# Mutating a minibinder against a Virgibacillus general stress protein

Target, a general stress protein from Virgibacillus (possibly a single domain of it): MSPSTKHVGTYEQEEEVLEKLRDLKGQGYKESEVFVMTKNKEDISLVRGTTDTVVQTKEEESWKDKFKHFLVGDDPIRDTLQDMGYDDQQAAVFYDQADSGSLVLFVDQSIPELEERNS

Starting minibinder, 94 residues: SRLRRLLSDAEADAEIRELLREARRILERAGKLSGTHIFIILAFLEWRADDADDDDPYVRRVRRILRDLGYPDDVIDEAARIFRRIYDVAKRRR

Co-folded model of the target and the binder:
Amino acid sequence: MSPSTKHVGTYEQEEEVLEKLRDLKGQGYKESEVFVMTKNKEDISLVRGTTDTVVQTKEEESWKDKFKHFLVGDDPIRDTLQDMGYDDQQAAVFYDQADSGSLVLFVDQSIPELEERNS
Amino acid sequence: SRLRRLLSDAEADAEIRELLREARRILERAGKLSGTHIFIILAFLEWRADDADDDDPYVRRVRRILRDLGYPDDVIDEAARIFRRIYDVAKRRR
Repeated sequence: MSPSTKHVGTYEQEEEVLEKLRDLKGQGYKESEVFVMTKNKEDISLVRGTTDTVVQTKEEESWKDKFKHFLVGDDPIRDTLQDMGYDDQQAAVFYDQADSGSLVLFVDQSIPELEERNS
Repeated sequence: SRLRRLLSDAEADAEIRELLREARRILERAGKLSGTHIFIILAFLEWRADDADDDDPYVRRVRRILRDLGYPDDVIDEAARIFRRIYDVAKRRR
């Protein structure tokens, strides 16, 4: 089963993330379709851009319910990565990157037509 | 005219970056989140300023988000003033 998100980059510098976020916006992504994983003190968590829309989440996308308001995930992050559809090896790589201080970016892939949008 | 617009956009971008640094300093002093998490939240809030139709709903959303993150009212008041300025500068780019 393919992951419900796509890894679009891992960055050591915050300025690189800002540039990438502007690039994603220019491609037509909504902020709620972008997730950033990074270390907060002792914990690793995901931050999602917010949405004003109250939309019923599909059952297979229930993991998105955690991200209603810039939500920093309280659950074990590896469980969330598995819910996103990454296997154990992929999840371990992303976890190690974030644990080392990098910022790991994902975009929502459950909407394939977004990649065909031109801005 | 095209050159003038590009220069005006560059000035607005620089002003917004300075305002984001100021907001980061305010939120970091409160000690709730790491600097990196604050940076990400601020980047999304700035993203939203470009899309906002009116300043009052935008600033109310900023306040609600900061309250949900656990910041005290005086910190929220300081940050909200910065984000109102970010909204005003972002509107000039449109």

The site combines a target helix, bearing Glu14, Leu18, Leu21 and Lys25, with strand residues Val34, Val36, Thr38, Val47 and Leu103. Target Glu31, Asn40, Asp52 and Phe70 also take part. The binder meets this surface mainly through its second helix.

All structures and outcomes here are computed predictions, not assay results. Each design mutates the current lead, initially the starting binder, and is compared with it.

## Ile40→Pro + Leu45→Val

Engineered into the current lead, Ile40→Pro + Leu45→Val greatly loosens predicted binding. In the lead, Ile40 sits against target Val36, Thr38, Val47 and Leu103, and Leu45 against target Phe70. The variant has no reliable modelled placement. Proline probably disrupts the second helix, though its effect is not separated from the valine's.

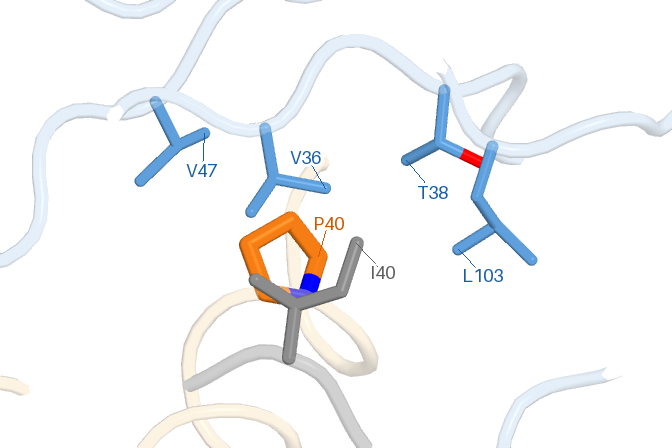
Ile40→Pro beside target Val36, Thr38, Val47 and Leu103, with the old side chain gray, the new one orange and target residues blue. In every panel, a dashed line is a polar contact in that particular model; the text follows the consensus of the predictions, so the two can differ.

## Leu69→Val

For the Leu69→Val variant, the interface is predicted to bind about the same. Leu69, in the third helix, only grazes target Phe70, and the shorter valine makes no lasting contact. There seems to be little to lose here.

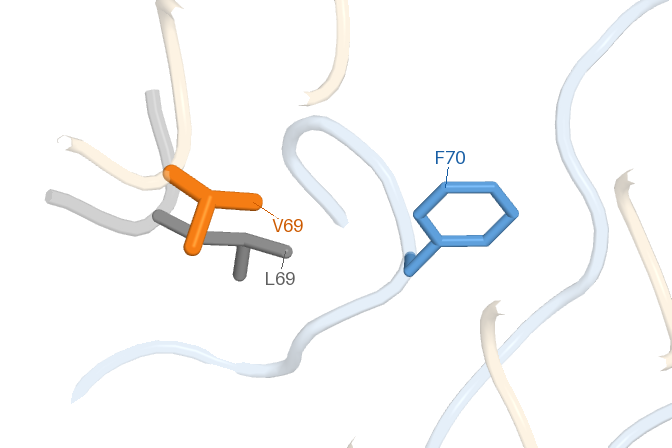
Leu69→Val with target Phe70.

## Thr36→Asn

The Thr36→Asn form is expected to grip the target about as tightly. Thr36, early in the second helix, hydrogen-bonds to target Glu14 and rests on target Thr38 and Leu103. Asparagine keeps that packing and bonds to Thr38 instead, so another small polar residue appears to serve.

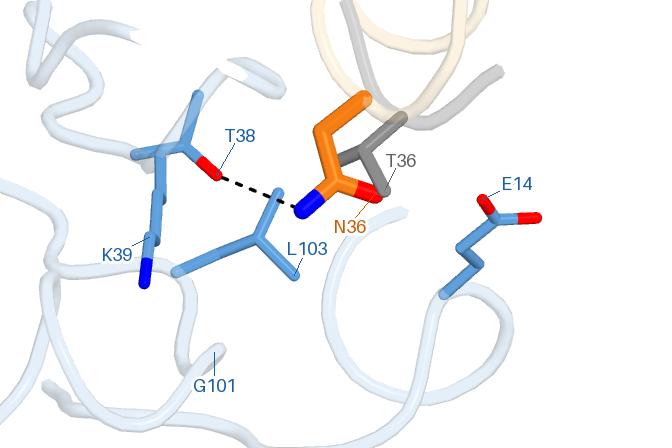
Thr36→Asn with target Glu14, Thr38, Lys39 and Leu103.

## Arg24→Leu + Lys32→Leu

Consider Arg24→Leu + Lys32→Leu, which leaves predicted binding about level. The first helix loses its salt bridge from Arg24 to target Glu14, while loop position 32 brushes target Lys41 with either side chain. The bridge looks dispensable, perhaps because water competes for exposed charges.

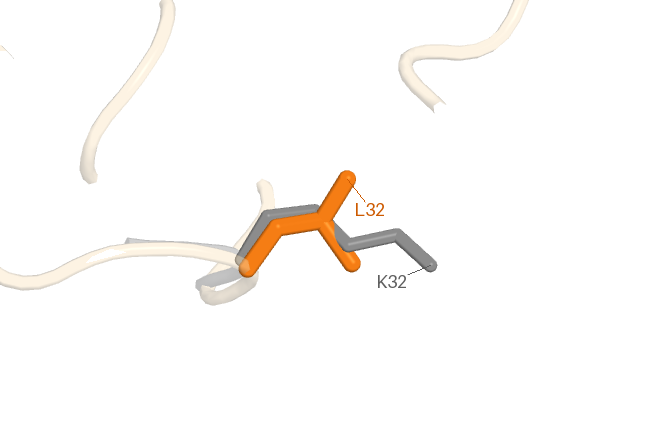
Lys32→Leu, with no target residue near enough to draw.

## Phe44→Leu

Built into the current lead, Phe44→Leu roughly preserves predicted binding. The ring, midway along the second helix, reaches a broad target patch including Leu21, Val34, Val36, Val47, Gly49 and Phe70. Leucine retains only Leu21, Gly49 and Phe70, while binder Trp47 picks up target Leu24. A smaller hydrophobic side chain apparently suffices.

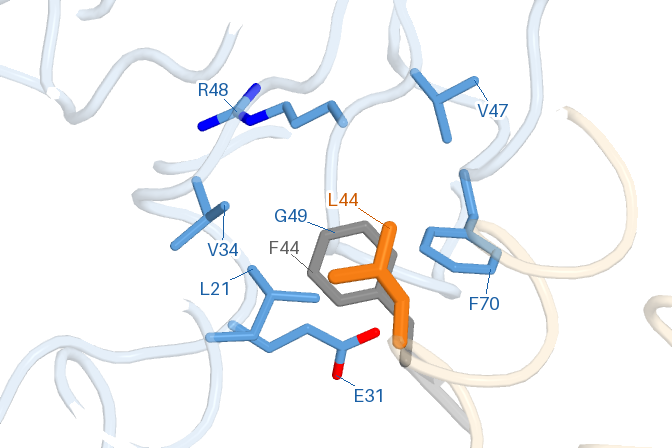
Phe44→Leu with target Leu21, Glu31, Val34, Val47, Gly49 and Phe70.

## Trp47→His + Arg61→Pro

The Trp47→His + Arg61→Pro variant is predicted to bind far worse. Trp47, in the second helix, lies among target Leu21, Lys25, Tyr29, Lys30, Glu31 and Val34, and Arg61 forms a salt bridge with target Asp52. No dependable pose emerges for the variant. Histidine offers less nonpolar surface and proline may break the third helix, so either could be responsible.

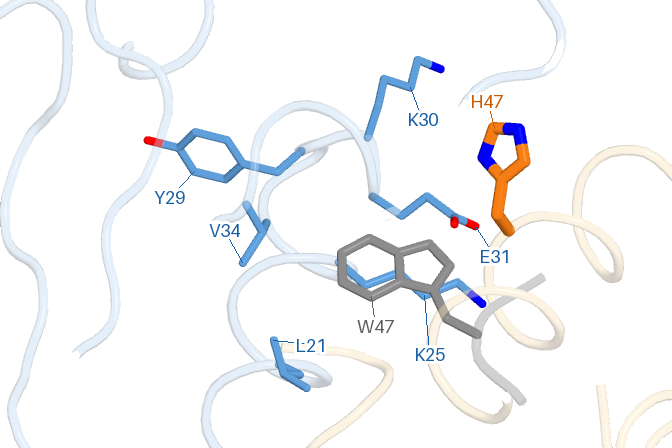
Trp47→His laid onto the earlier design's pose, with target Leu21, Lys25, Tyr29 and Val34.

## Phe39→Tyr + Ile40→Glu

The Phe39→Tyr + Ile40→Glu form has a much weaker predicted grip. Phe39 normally leans on target Glu14 and Leu18, and Ile40 on the target's strands, but the variant's position is uncertain. Burying a carboxylate among valines and leucines is the likelier problem, although the tyrosine is not tested alone.

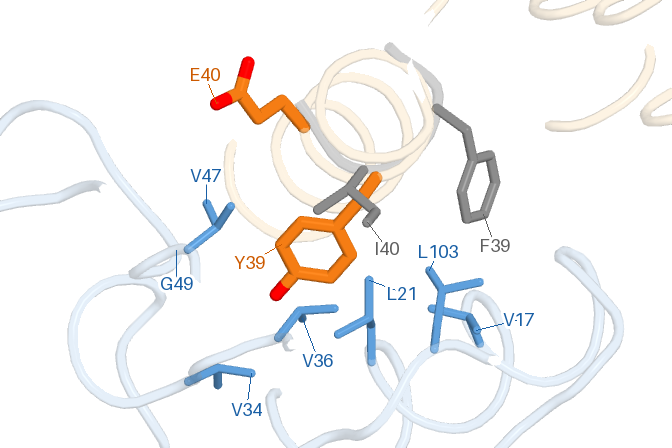
Phe39→Tyr + Ile40→Glu with target Val17, Leu21, Val36, Val47 and Leu103.

## Arg64→Glu

Take Arg64→Glu, which makes little difference to predicted binding. Neither side chain at this third-helix position holds a contact with the target, which probably explains why reversing the charge is tolerated.

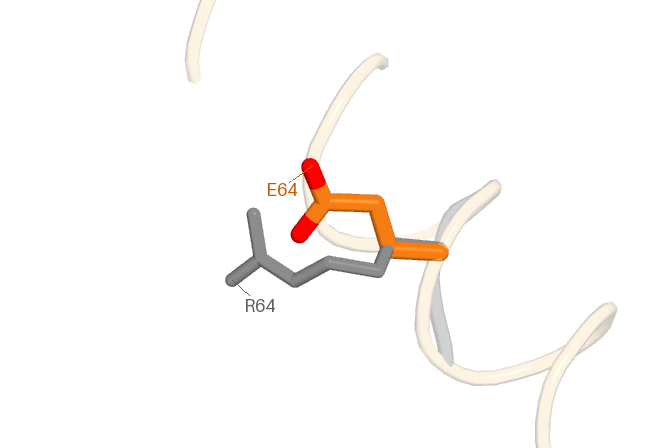
Arg64→Glu, with the old binder laid onto the new pose and no target residue close enough to draw.

## Phe44→Leu + Trp47→Glu

Introduced into the current lead, Phe44→Leu + Trp47→Glu sharply loosens predicted binding. The complex cannot be modelled with confidence. Because Phe44→Leu alone is tolerated, the evidence points to Trp47→Glu, at least alongside that leucine. Glutamate likely cannot replace the indole's packing against target Leu21 and Val34, and it would bring negative charge near target Glu31.

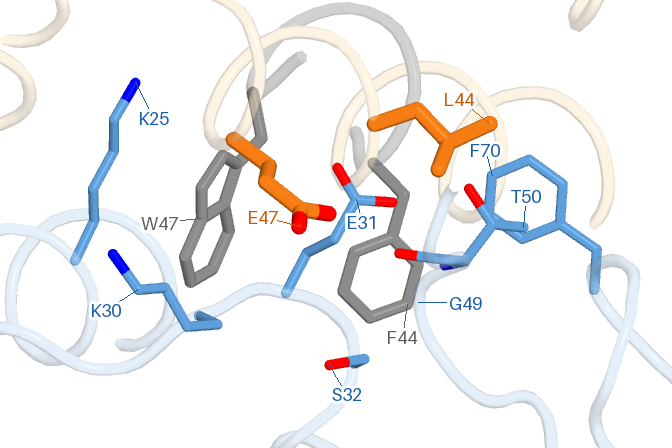
Phe44→Leu + Trp47→Glu laid onto the earlier design's pose, with target Lys25, Lys30, Glu31, Gly49 and Phe70.

## Thr36→Ala + Asp68→Tyr

For Thr36→Ala + Asp68→Tyr, the interface is computed to bind worse. Alanine bonds to target Glu14 through its backbone but gives up the packing on target Thr38 and Leu103 that threonine and asparagine both provide. In the third helix, Tyr68 settles against target His69, which aspartate hardly reaches. The lost packing is a plausible cause, though the tyrosine may contribute.

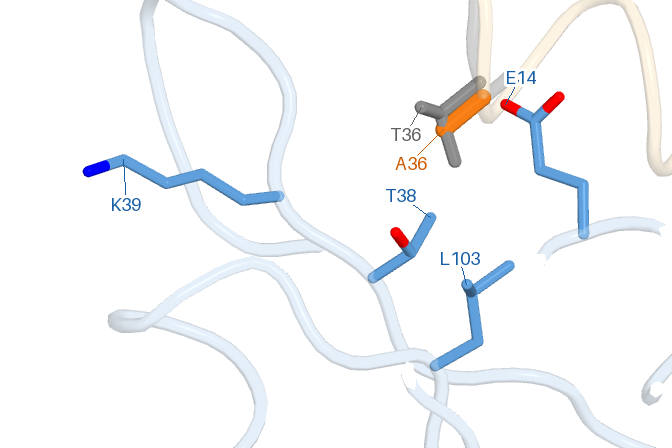
Thr36→Ala with target Glu14, Thr38, Lys39 and Leu103.

## Phe39→Lys + Phe44→Val

The Phe39→Lys + Phe44→Val form is expected to hold the target far less tightly. Both rings leave the second helix, one from target Glu14 and Leu18 and the other from the central hydrophobic patch, and no convincing pose remains. Lysine may suit Leu18 poorly, and valine is shorter and less helix-friendly than the tolerated leucine. Their shares are unresolved.

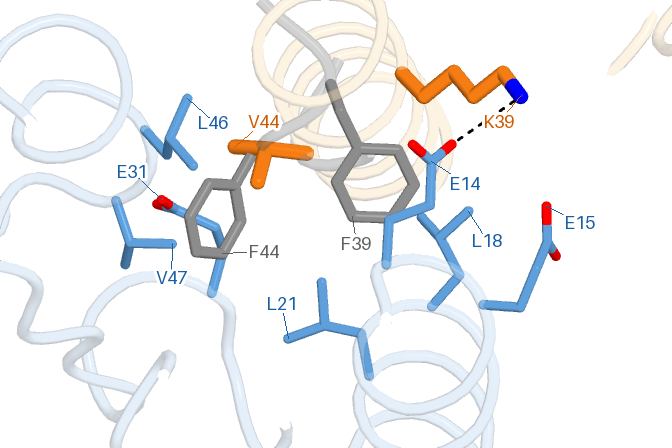
Phe39→Lys + Phe44→Val with target Glu14, Leu18, Leu21, Glu31 and Val47.

## Ala43→Val

Consider Ala43→Val, which leaves predicted binding much as it is. From the second helix, valine fits against target Leu18 and Leu21, which alanine scarcely meets. However, binder Phe39 loses Leu18 and binder Phe44 loses Leu21, so the added bulk seems only to redistribute packing.

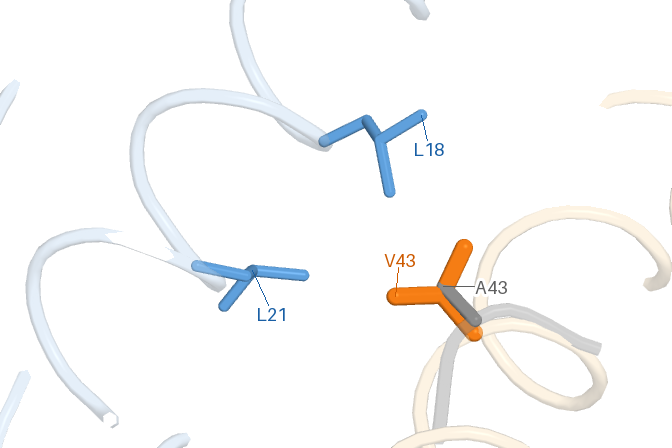
Ala43→Val with target Leu18 and Leu21.

## Leu33→Met + Asp50→Glu

Engineered into the current lead, Leu33→Met + Asp50→Glu tightens predicted binding. Leu33, in the loop before the second helix, skims target Asn40, and methionine lightly reaches target Lys41 as well. Late in that helix, Glu50 keeps aspartate's salt bridge to target Lys25. Glutamate generally suits helices better, but the contacts do not explain the gain or assign it to either mutation. This design becomes the current lead, and both mutations carry forward.

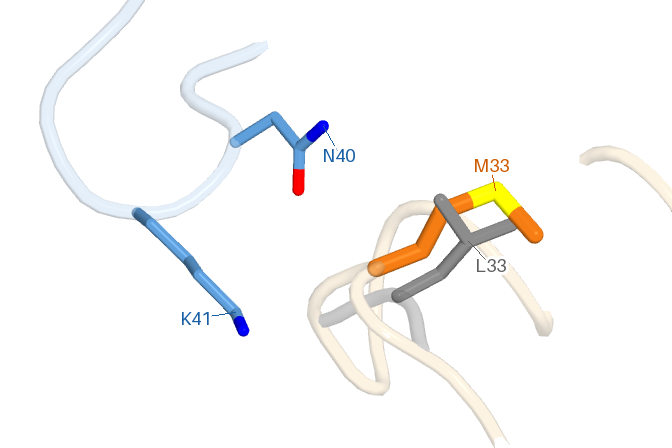
Leu33→Met with target Asn40 and Lys41.

## Leu20→Phe + Ile41→Val

For the Leu20→Phe + Ile41→Val variant, predicted binding is worse. In the current lead, first-helix Leu20 packs against target Leu18 and second-helix Ile41 against target Phe70. Phenylalanine makes only glancing contact, and valine falls short of Phe70. The first helix also loses salt bridges to target Arg22 and, from binder Arg21, to target Glu15, although binder Arg17 gains one there. Poorer hydrophobic fit at either position could account for the decline.

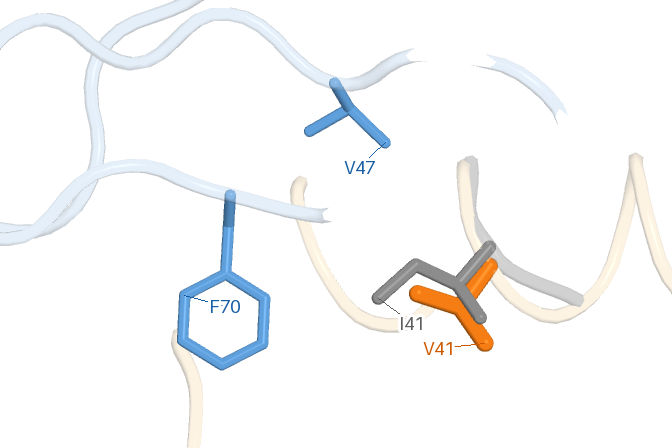
Ile41→Val with target Val47 and Phe70.

## Ile40→Trp

The Ile40→Trp form is modelled to grip less tightly. Tryptophan keeps isoleucine's contacts with target Val17, Val36, Val47 and Leu103 and adds target Leu21 and Thr38. Meanwhile, binder Thr36 loses its hold on target Glu14 and Leu103. The indole is probably too bulky for this hollow and displaces its neighbors, so touching more of the target need not help.

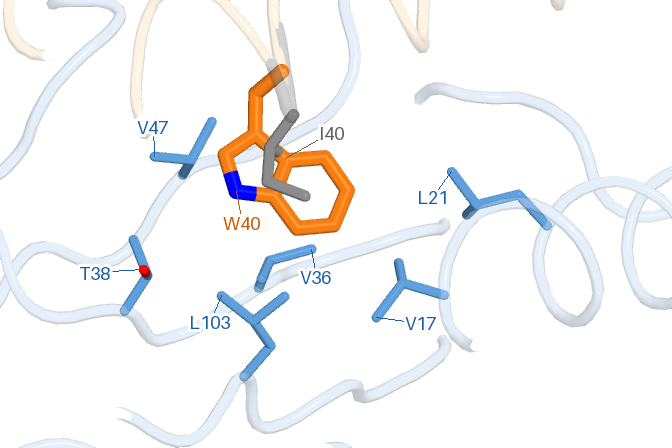
Ile40→Trp with target Val17, Leu21, Val36, Thr38, Val47 and Leu103.

## Ser34→Asn + Asp51→Glu

Take Ser34→Asn + Asp51→Glu, which worsens predicted binding. Loop residue Ser34 has a backbone hydrogen bond to target Asn40, whereas asparagine bonds to the backbone of target Lys39. In the second helix, Asp51 pairs with target Lys25, but the longer glutamate ends up near target Glu31. Trading attraction for repulsion is a likely cost, though the loop change may matter too.

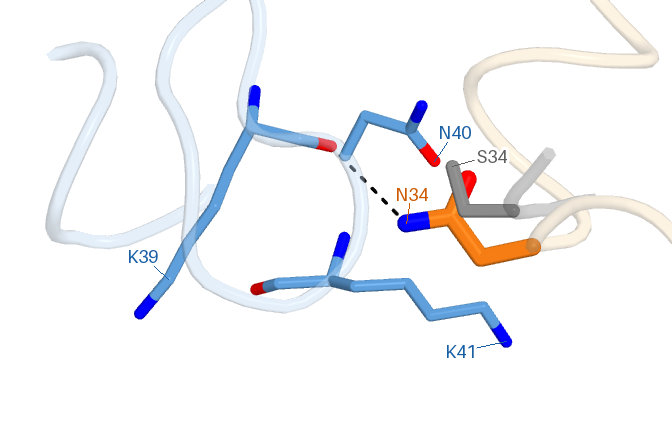
Ser34→Asn with target Lys39, Asn40 and Lys41.

## Lys32→Leu + His37→Glu

Added to the current lead, Lys32→Leu + His37→Glu roughly preserves predicted binding. Position 32 loses a backbone hydrogen bond to target Lys41. His37, early in the second helix, bonds to target Asn40 and packs against it and target Val47. Glutamate still rests on Asn40 but bonds to target Ser45. This partly polar edge seems to accept different hydrogen-bonding arrangements.

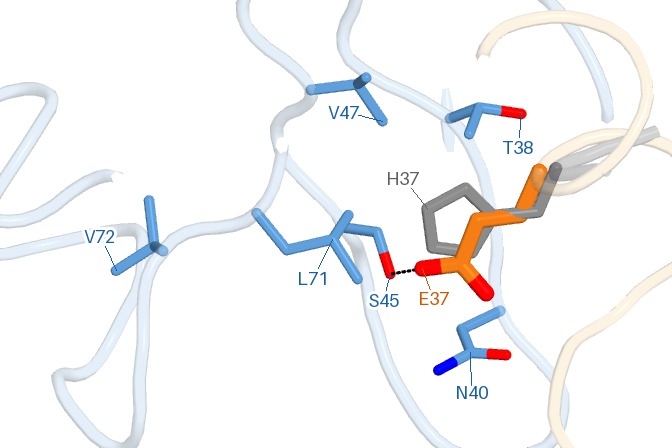
His37→Glu with target Thr38, Asn40, Ser45, Val47 and Val72.

## Asp13→Leu

For the Asp13→Leu variant, the interface is predicted to bind no differently. Asp13, in the first helix, both packs against target Arg22 and forms a salt bridge with it. Leucine retains only the packing, suggesting that this charge pair contributes little.

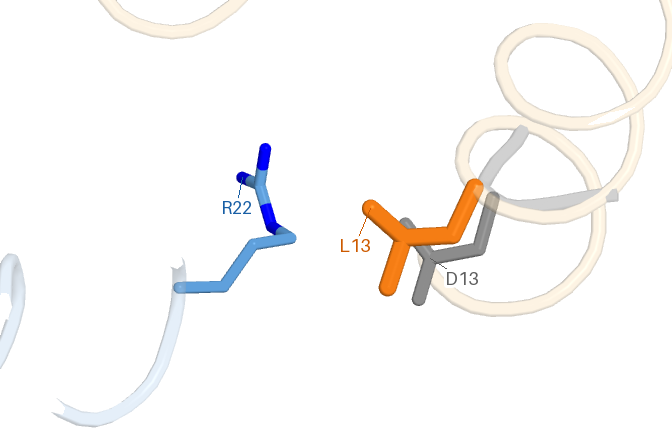
Asp13→Leu with target Arg22.

## His37→Leu

The His37→Leu form is predicted to grip more tightly. Leucine gives up histidine's hydrogen bond to target Asn40 and its contact with target Val47, nestling instead against target Thr38, Asn40 and Ser45. Binder Thr36 also loses its bond to target Glu14. With histidine and glutamate faring similarly, a helix-favoring nonpolar side chain may do better because it covers this edge without having to shed tightly held water. This design becomes the current lead.

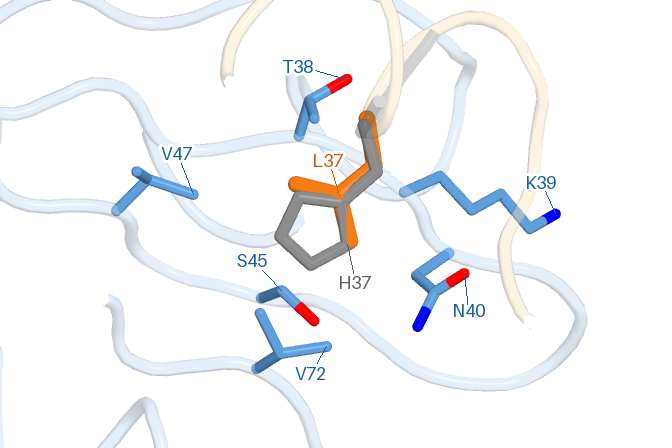
His37→Leu with target Thr38, Asn40, Ser45, Val47 and Val72.

## The resulting design

The best design overall carries Leu33→Met + His37→Leu + Asp50→Glu. It is predicted to bind far better than the starting binder, and its interface is modelled with confidence.

Final sequence: SRLRRLLSDAEADAEIRELLREARRILERAGKMSGTLIFIILAFLEWRAEDADDDDPYVRRVRRILRDLGYPDDVIDEAARIFRRIYDVAKRRR

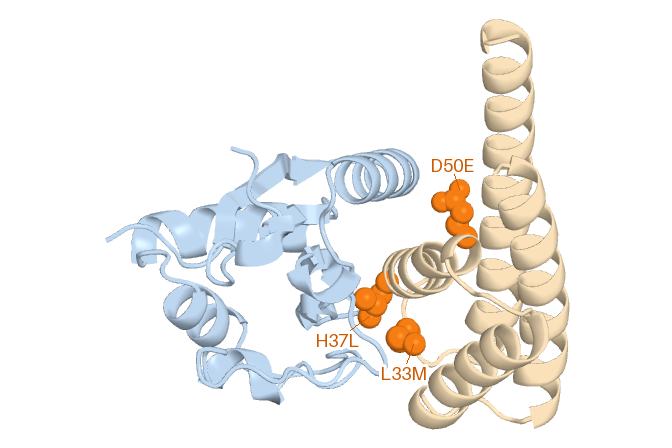
The final complex, with the target pale blue, the binder pale orange and side chains that differ from the start as orange spheres.

## What the target wants from a binder

The predictions favor a continuous hydrophobic face on the binder's second helix. Ile40 suits the hollow around target Val17, Val36 and Leu103, position 44 takes phenylalanine or leucine, and Trp47 covers target Leu21, Lys25 and Val34. Leucine is preferred at position 37. Phe39, Ile41 and first-helix Leu20 look worth keeping, though they are only changed in pairs.

Around this face, the predictions favor threonine or asparagine at position 36, and Glu50 and Asp51 opposite target Lys25. The support for Glu50 is shared with Met33, and that for Asp51 with Ser34. The salt bridges from binder Asp13 and Arg24 appear optional, and positions 64 and 69 tolerate the changes tried.

The modelled results argue against proline in the contacting helices, charged residues in the hydrophobic face, an oversized ring at position 40, and negative charge that reaches toward target Glu31.